Side-chain replacements in a nanobody against a Flavobacteriaceae protease

The starting design was a 123-residue nanobody (VHH), modelled against a secreted Zn-dependent protease from Flavobacteriaceae. All structures were computed, and every verdict on binding is a prediction from those models, not a measurement.

Target: MNKIILLLFLVVSISSLSQETNYIDNDTVLSWDMTRKLKWVDFKGVKDTTNYSRHGAVTNYSLYLFPKKIYPKDYEKINVIPLMYKNTSWSVDESVGLLLHEQLHFDIAELYARKIRKCFEELKKGGENNIYTYIKIANELDFQCTEYQKLYDSETRHGQIGLRQLAWQRKIARELNELMNYSYKAKLKDIQN

Starting nanobody: QVQLQESGGGLVQPGGSLRLSCAASGDTSGIYLVGWYRQAPGHQRELVAVKSDDGDTEYTESVKGRFTISRDNARKMVYLQMNSLKPEDTAVYYCNALGIYTSGGRHRKGVYWGQGTQVTVSS

In silico complex, binder last:
């Protein structure tokens, strides 16, 4: 190995270490971060052959509440991140427009994660120490997220109505910015048990 | 998909004992925390006892030494043995469980409550 090859390895290693990668990106899951957009390579799942022409892609995500097992003592540690599950997310059409539509599904998940984090901060400020109150609010907002996701798909006809897609993108960007103080940088240990 | 049903409540004199039972049905494999809560009229539902899947227990201070939570996994039962009952123990007692389940490839928290059983301690 000559000195040039060694320098290239050092530069790549230093660049990787100097990137403040505050998100999870591994073989199976991706957490949400503003600097890491979905890519079609993230969609590793088997397409649903029973619905060949109706859906171009599916982003399978959760509002992941951690620690995985939440005990009564953990009420101050409870937090939430959106996780995209690569092996159950799929596509049949890999256009840029469709990718932007799928990205907004994930952005909406982050919006609701920020709403949950806001509620958690309000509960802590009020002295709430019952873990079931935290889980109940998270589940209620998860349901609201599901309904908002349905509205997004309905109004955009699954991203086929370009002007409505753009209007939704602007709306979600504004709503995320209004909740910027409730951002969280996911760490791999957040999903480890 | 977990259903909880309490039994064993009733009227008892101060100093007496009751044993509450909670039968779980459905898929209980993901349950990692079981417990008992109580609610007196005009009060918030409060923790009485919890038992984790690793054996740790926690009790509210006013019941320590008098109440014992136990679990029979084979029979899918949770119990609350209540000794030295006092009038302030009068409440509706709720069995609850917390578990992890997978739906559509997602891990979720399942919170399950029973319908409650009345315990009344009076002379």
């Amino acid at each position: 190995m000559n000195k040039i090859i060694l320098l290239l390895f050092l530069v790549v290693s230093i660049s990787s270490l100097s990137q403040e990668t505050n998100y999870i990106d591994n073989d199976t899951v991706l957490s949400w971060d503003m600097t890491r957009k979905l890519k079609w390579v993230d969609f590793k799942g088997v397409k649903d052959t029973t619905n060949y022409s109706r859906h171009g892609a599916v982003t399978n995500y959760s509002l992941y509440l951690f620690p995985k097992k939440i005990y009564p003592k953990d009420y101050e540690k409870i937090n939430v991140i959106p996780l995209m599950y690569k092996n159950t997310s799929w596509s049949v059409d890999e256009s840029v427009g469709l990718l932007l539509h799928e990205q907004l599904h994930f952005d909406i998940a982050e919006l609701y994660a920020r709403k949950i984090r806001k509620c958690f901060e309000e509960l802590k400020k009020g002295g709430e120490n019952n873990i079931y109150t935290y889980i109940k609010i998270a589940n209620e907002l998860d349901f609201q997220c599901t309904e908002y996701q349905k509205l997004y798909d309905s109004e955009t006809r699954h991203g086929q109505i370009g002007l409505r897609q753009l209007a939704w993108q602007r709306k979600i960007a504004r709503e995320l910015n209004e909740l910027m103080n409730y951002s969280y940088k996911a760490k791999l240990k957040d999903i480890q048990n | 998909q977990v259903q909880l049903q309490e039994s064993g409540g009733g009227l008892v004199q101060p100093g007496g004992s009751l044993r509450l039972s909670c039968a779980a049905s459905g898929d209980t494999s993901g349950i990692y925390l079981v417990g008992w809560y109580r609610q007196a009229p005009g009060h918030q539902r409060e923790l009485v006892a919890v038992k984790s899947d690793d054996g740790d227990t926690e009790y509210t201070e006013s019941v320590k030494g008098r109440f014992t939570i136990s679990r029979d996994n084979a029979r899918k039962m949770v119990y609350l043995q209540m000794n030295s009952l006092k009038p302030e123990d009068t409440a509706v007692y709720y069995c609850n469980a917390l578990g992890i389940y997978t739906s559509g490839g997602r891990h979720r928290k399942g919170v399950y409550w029973g319908q409650g059983t009345q315990v009344t301690v009076s002379s």

Numbering is sequential along each chain, not by an antibody scheme. The nanobody's CDR1 and CDR2 lay against the target loop around K69 to P72. CDR3 reached along the target's N60 strand and, with framework residues Y37 and W113, covered the helical patch at target Y132 and I135. Each variant was built on and compared with the template, the best design so far.

1. I100L+H107D changed two CDR3 residues. I100 had rested on target K68, while H107 only grazed target Y64 and Y85. Computed against the starting template, the pair was positive for binding and became the new template. L100 reached both K68 and K69, and D107 packed on Y64 and hydrogen-bonded to Y85 through its backbone. Either closer fit may have helped.

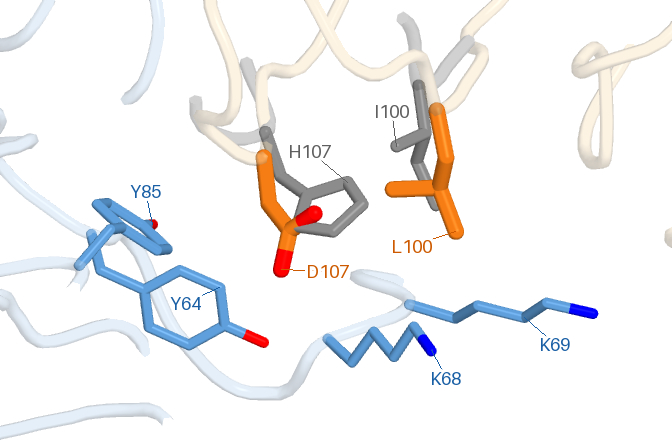
I100L+H107D beside target Y64, K68, K69 and Y85, with old side chains gray, new ones orange and target residues blue. Only one of the repeated predictions is pictured each time, with dashes for its possible hydrogen bonds; some don't hold up in repeat predictions, and the text doesn't count them.

2. N96I+G104L replaced CDR3's N96, which packed on and hydrogen-bonded to target Y132, and G104, whose backbone bonded to target N60. The variant's predicted affinity was lower than the template's. L104 kept the backbone bond and binder Y37 gained a bond to target N130, but I96 found no stable partner. Isoleucine's side chain cannot hydrogen-bond, a plausible though unisolated cause.

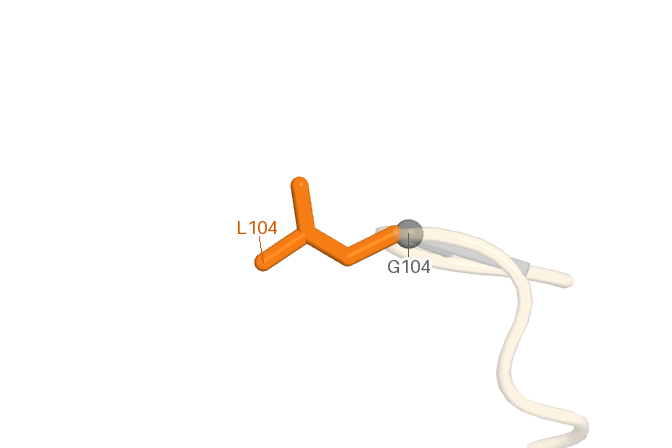
G104L, with no target residue close enough to be drawn.

3. G105N added a side chain where CDR3 skimmed target N60, Y85 and T88. Introducing it lowered the predicted affinity. N105 gained no real contact, while the neighbouring G104 lost its bond to N60 and D107 left target Y64. The loop may have depended on glycine's backbone freedom.

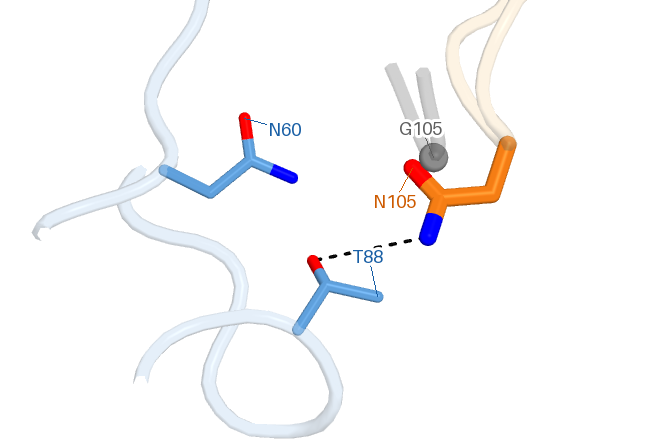
G105N with target N60 and T88.

4. L98Y+G105K+D107G altered CDR3's L98, which lay on target Y132 and I135, the lightly touching G105, and D107, which met target Y64 and Y85. The set underperformed the template by a wide margin in predicted binding. Y98 traded Y132 for target I131, K105 made only glancing contacts, and G107 bonded to the backbone of target L65. Binder R108 formed a salt bridge with target D142, but binder V50, S52 and N96 lost contacts, suggesting a shifted fit.

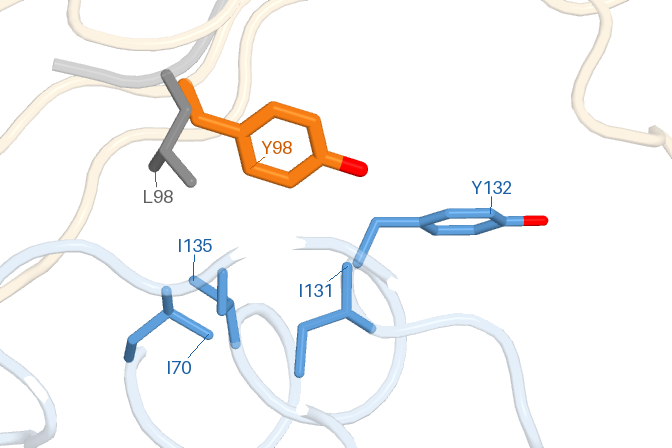
L98Y with target I70, I131, Y132 and I135.

5. Y32I replaced the CDR1 tyrosine that packed on target K69, I70 and Y71 and hydrogen-bonded to the I70 backbone. Computed against the template, it was strongly negative for binding. I32 touched only K69, and CDR3 lost contacts too. New salt bridges from binder D54 and E58 to target K69 and K73 did not compensate. Tyrosine's broad ring and hydroxyl probably anchored this loop.

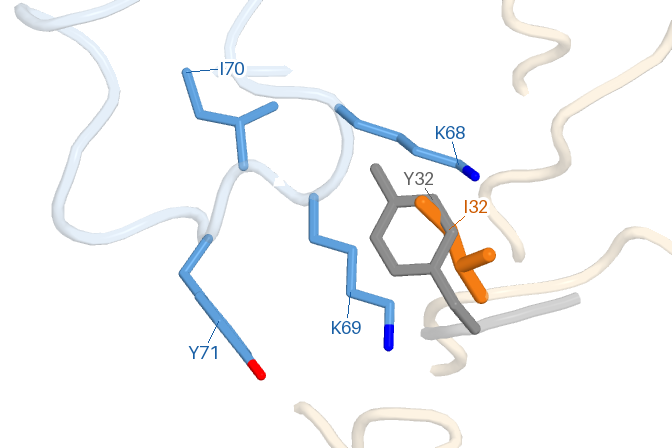
Y32I with target K68, K69, I70 and Y71.

6. Y32E+N96M changed the tyrosine on the target's K69 to Y71 stretch and the asparagine bonded to target Y132. Predicted affinity was far lower than the template's. The variant could not be placed reliably, so its contacts were unknown, though removing two hydrogen-bonding side chains at once may have been too costly.

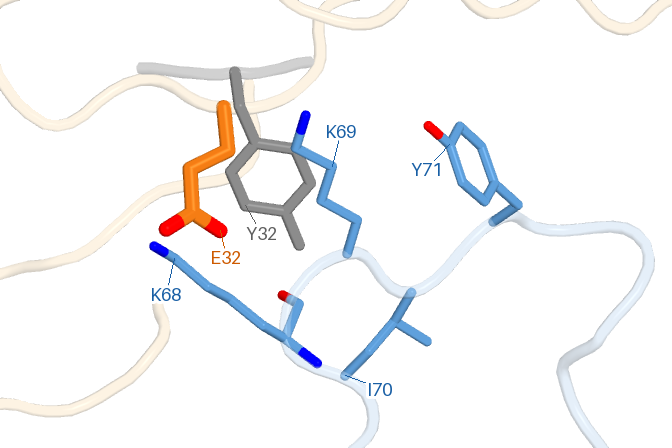
Y32E with target K68, K69, I70 and Y71.

7. R106Q replaced a CDR3 arginine that lay across target N60, Y61, S62 and Y85 and bonded to the Y61 backbone. Introducing it raised the predicted affinity, and it entered the template. Q106 kept that backbone bond and most of the packing and added a hydrogen bond to N60, although binder D107 slipped off target Y64. A shorter, neutral amide seemed to suit this uncharged, polar surface.

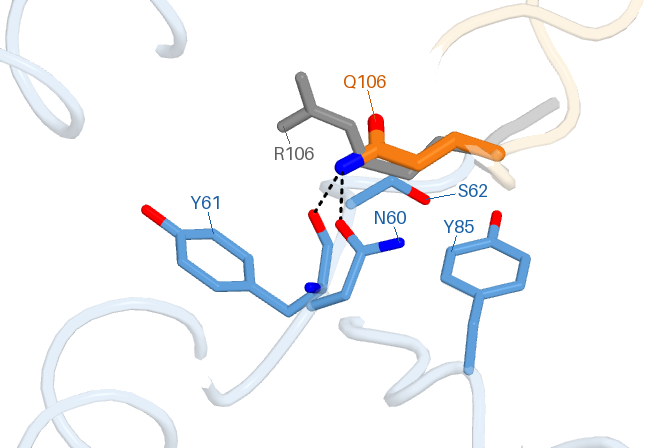
R106Q with target N60, Y61, S62 and Y85.

8. V50I+L100R+G104T changed CDR2's V50, on target P72, along with L100, on target K68 and K69, and G104, backbone-bonded to target N60. The set fell far short of the template in predicted binding. I50 hardly met P72, R100 touched only K68, and T104 kept the backbone bond. Binder K109 lost its hold on target L65, and binder L98 left target I135. Crowding between the positive R100 and K109 was one possible cause.

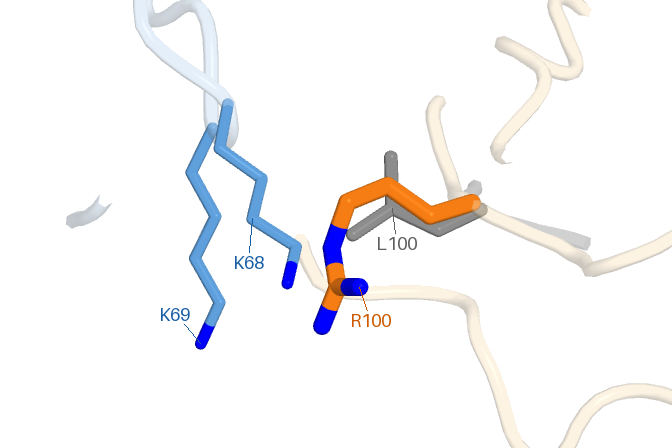
L100R with target K68 and K69.

9. D53G+G105S+D107Y replaced CDR2's D53, which formed a salt bridge with target K69 and a hydrogen bond with target Y71. G105 and D107 then only brushed the target. Computed against the template, the combination was strongly negative for binding. No dependable pose emerged. Losing the charge pair or stiffening the loop at 105 could each have contributed.

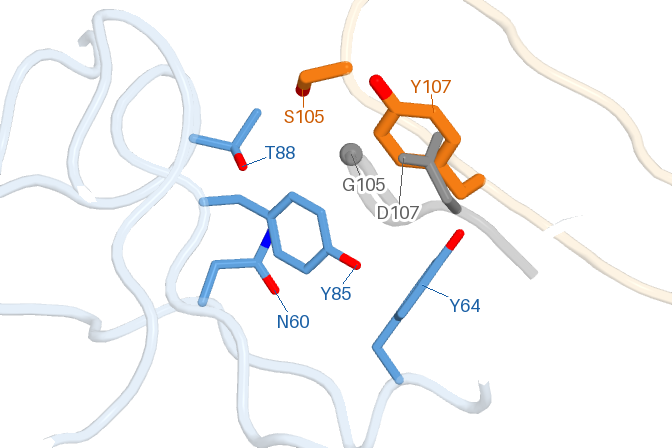
G105S+D107Y, laid onto the template's pose, with target N60, Y64, Y85 and T88.

10. K109L replaced the CDR3 lysine that bonded to the backbones of target L65 and K68 and packed on target L65 and I70. The variant's predicted affinity was far lower than the template's. L109 turned to target I135, while binder L98 lost I135 and binder D53 lost its bond to target Y71. Leucine cannot donate side-chain hydrogen bonds, so the target's backbone carbonyls were probably left without a partner.

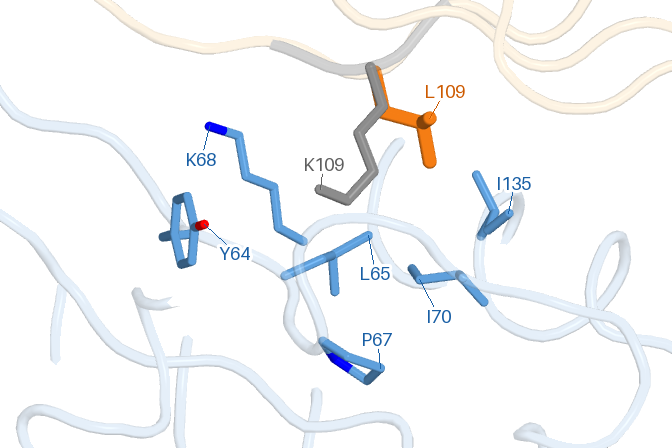
K109L with target Y64, L65, P67, K68, I70 and I135.

11. V50I+L100R+K109L combined replacements at V50 (on target P72), L100 (on target K68 and K69) and K109 (bonded to the target backbone). Introducing them raised the predicted affinity, and all three entered the template. R100 now packed on target Y64 and K68 and bonded to the backbones of target L65, P67 and K68. L109 lay on target I135, and I50 only grazed P72. Binder Y37 gained a bond to target Y132, while binder S52 and D53 loosened from target Y71. Arginine apparently took over lysine's role, freeing position 109 for hydrophobic packing. That would explain why L100R and K109L had each fared badly without the other, although variant 8 also carried G104T.

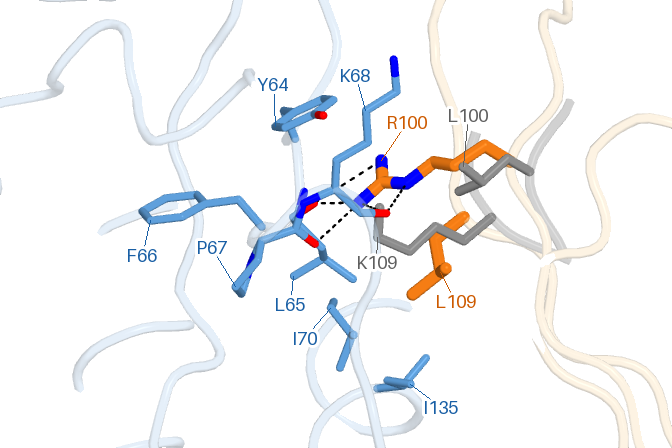
L100R+K109L with target Y64, L65, F66, P67, K68, I70 and I135.

12. S52F+G105Q enlarged two residues with little contact, CDR2's S52 near target Y71 and G105 near target N60, Y85 and T88. The pair underperformed the template in predicted binding. F52 packed on Y71 and Q105 on T88, but binder Y37 and G104 lost their bonds to target Y132 and N60. As in variant 3, a side chain at 105 may have disturbed its neighbour.

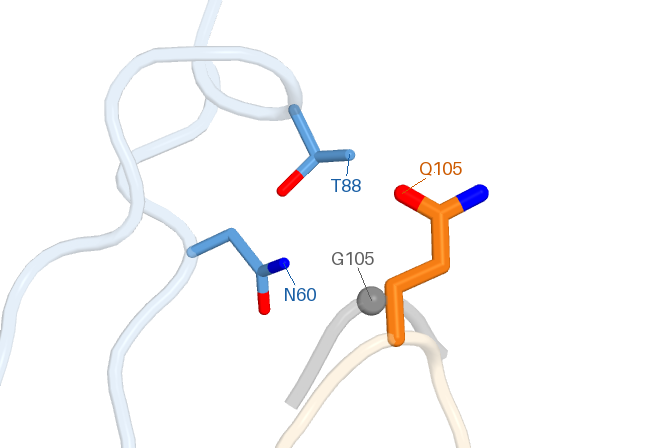
G105Q with target N60 and T88.

13. R100D+G105P+D107E changed the arginine bonded to the target backbone, the loop glycine, and the aspartate on target Y64 and Y85. Computed against the template, the set was strongly negative for binding. P105 packed on target N60 and T88, but D100 scarcely reached target K68, E107 held no lasting contact, and binder G104 lost its bond to N60. Aspartate, short and negative, is a poor partner for backbone carbonyls, which likely contributed.

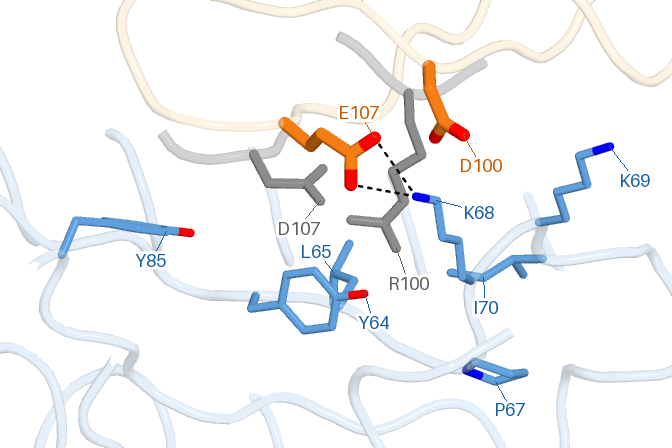
R100D+D107E with target Y64, L65, P67, K68, K69, I70 and Y85.

14. R100D+Q106R+D107F again replaced the backbone-bonding arginine, along with Q106, bonded to target N60 and Y61, and D107, on target Y64 and Y85. Predicted affinity was far lower than the template's. R106 kept both bonds, and F107 spread over target V29, Y64, L83 and Y85, but D100 merely packed on target K68. The added aromatic contact seemingly could not offset losing R100's bonds and reversing R106Q.

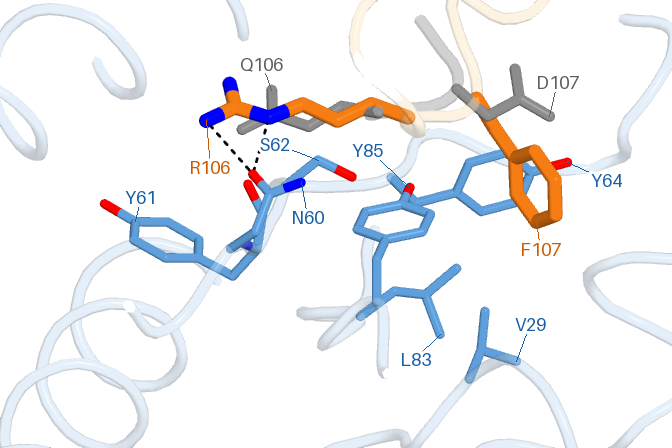
Q106R+D107F with target V29, N60, Y61, S62, Y64, L83 and Y85.

15. Y32L+L33Y changed CDR1, where Y32 held target K69, I70 and Y71 and L33 lay on target Y71 and P72. Introducing the pair lowered the predicted affinity. L32 touched only K69. Y33 kept leucine's contacts and added packing and a hydrogen bond on target Y132, whose bond to binder Y37 was lost. Binder S52 and D53 also regained Y71. These gains may have softened the loss of Y32, but Y33 was never tried alone.

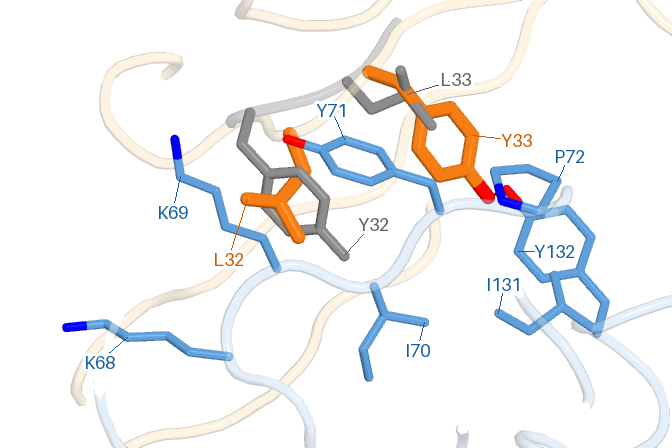
Y32L+L33Y with target K68, K69, I70, Y71, P72, I131 and Y132.

Variant 11 was the best design overall, differing from the start by V50I+I100R+R106Q+H107D+K109L. Its predicted binding was far better than the starting design's, and its interface was modelled with confidence.

Final nanobody: QVQLQESGGGLVQPGGSLRLSCAASGDTSGIYLVGWYRQAPGHQRELVAIKSDDGDTEYTESVKGRFTISRDNARKMVYLQMNSLKPEDTAVYYCNALGRYTSGGQDRLGVYWGQGTQVTVSS

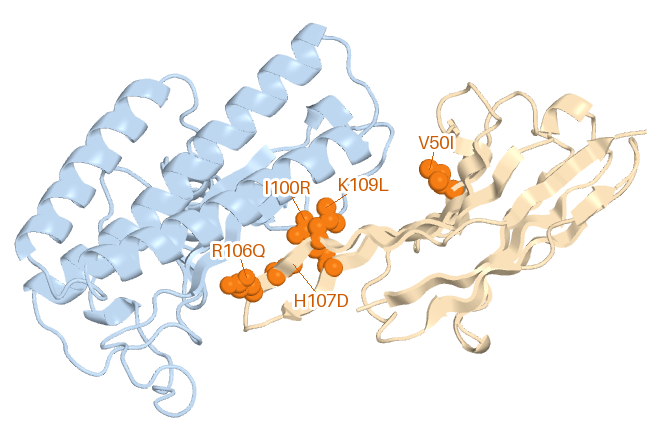
The whole final complex, with the target pale blue, the binder pale orange and the side chains that differ from the start as orange spheres.

Against the target's L65 to P72 stretch, the predictions favor tyrosine at binder position 32, an acid at 53 facing target K69, and a long, positive hydrogen-bond donor for the target backbone, best supplied by R100 paired with L109. Along the target's strands, they favor a neutral amide at binder 106 and glycine at 105, with G104 and D107 making backbone bonds. On target Y132 and I135, they favor hydrophobic cover from binder L98, L109, V111 and W113, with hydrogen bonds from Y37 and N96. Several of these preferences rest on combined replacements, and binder Y37, V111 and W113 were never varied. The predictions argue against losing Y32, adding a side chain at 105, placing an acid at 100, or removing K109 without another donor to take its place.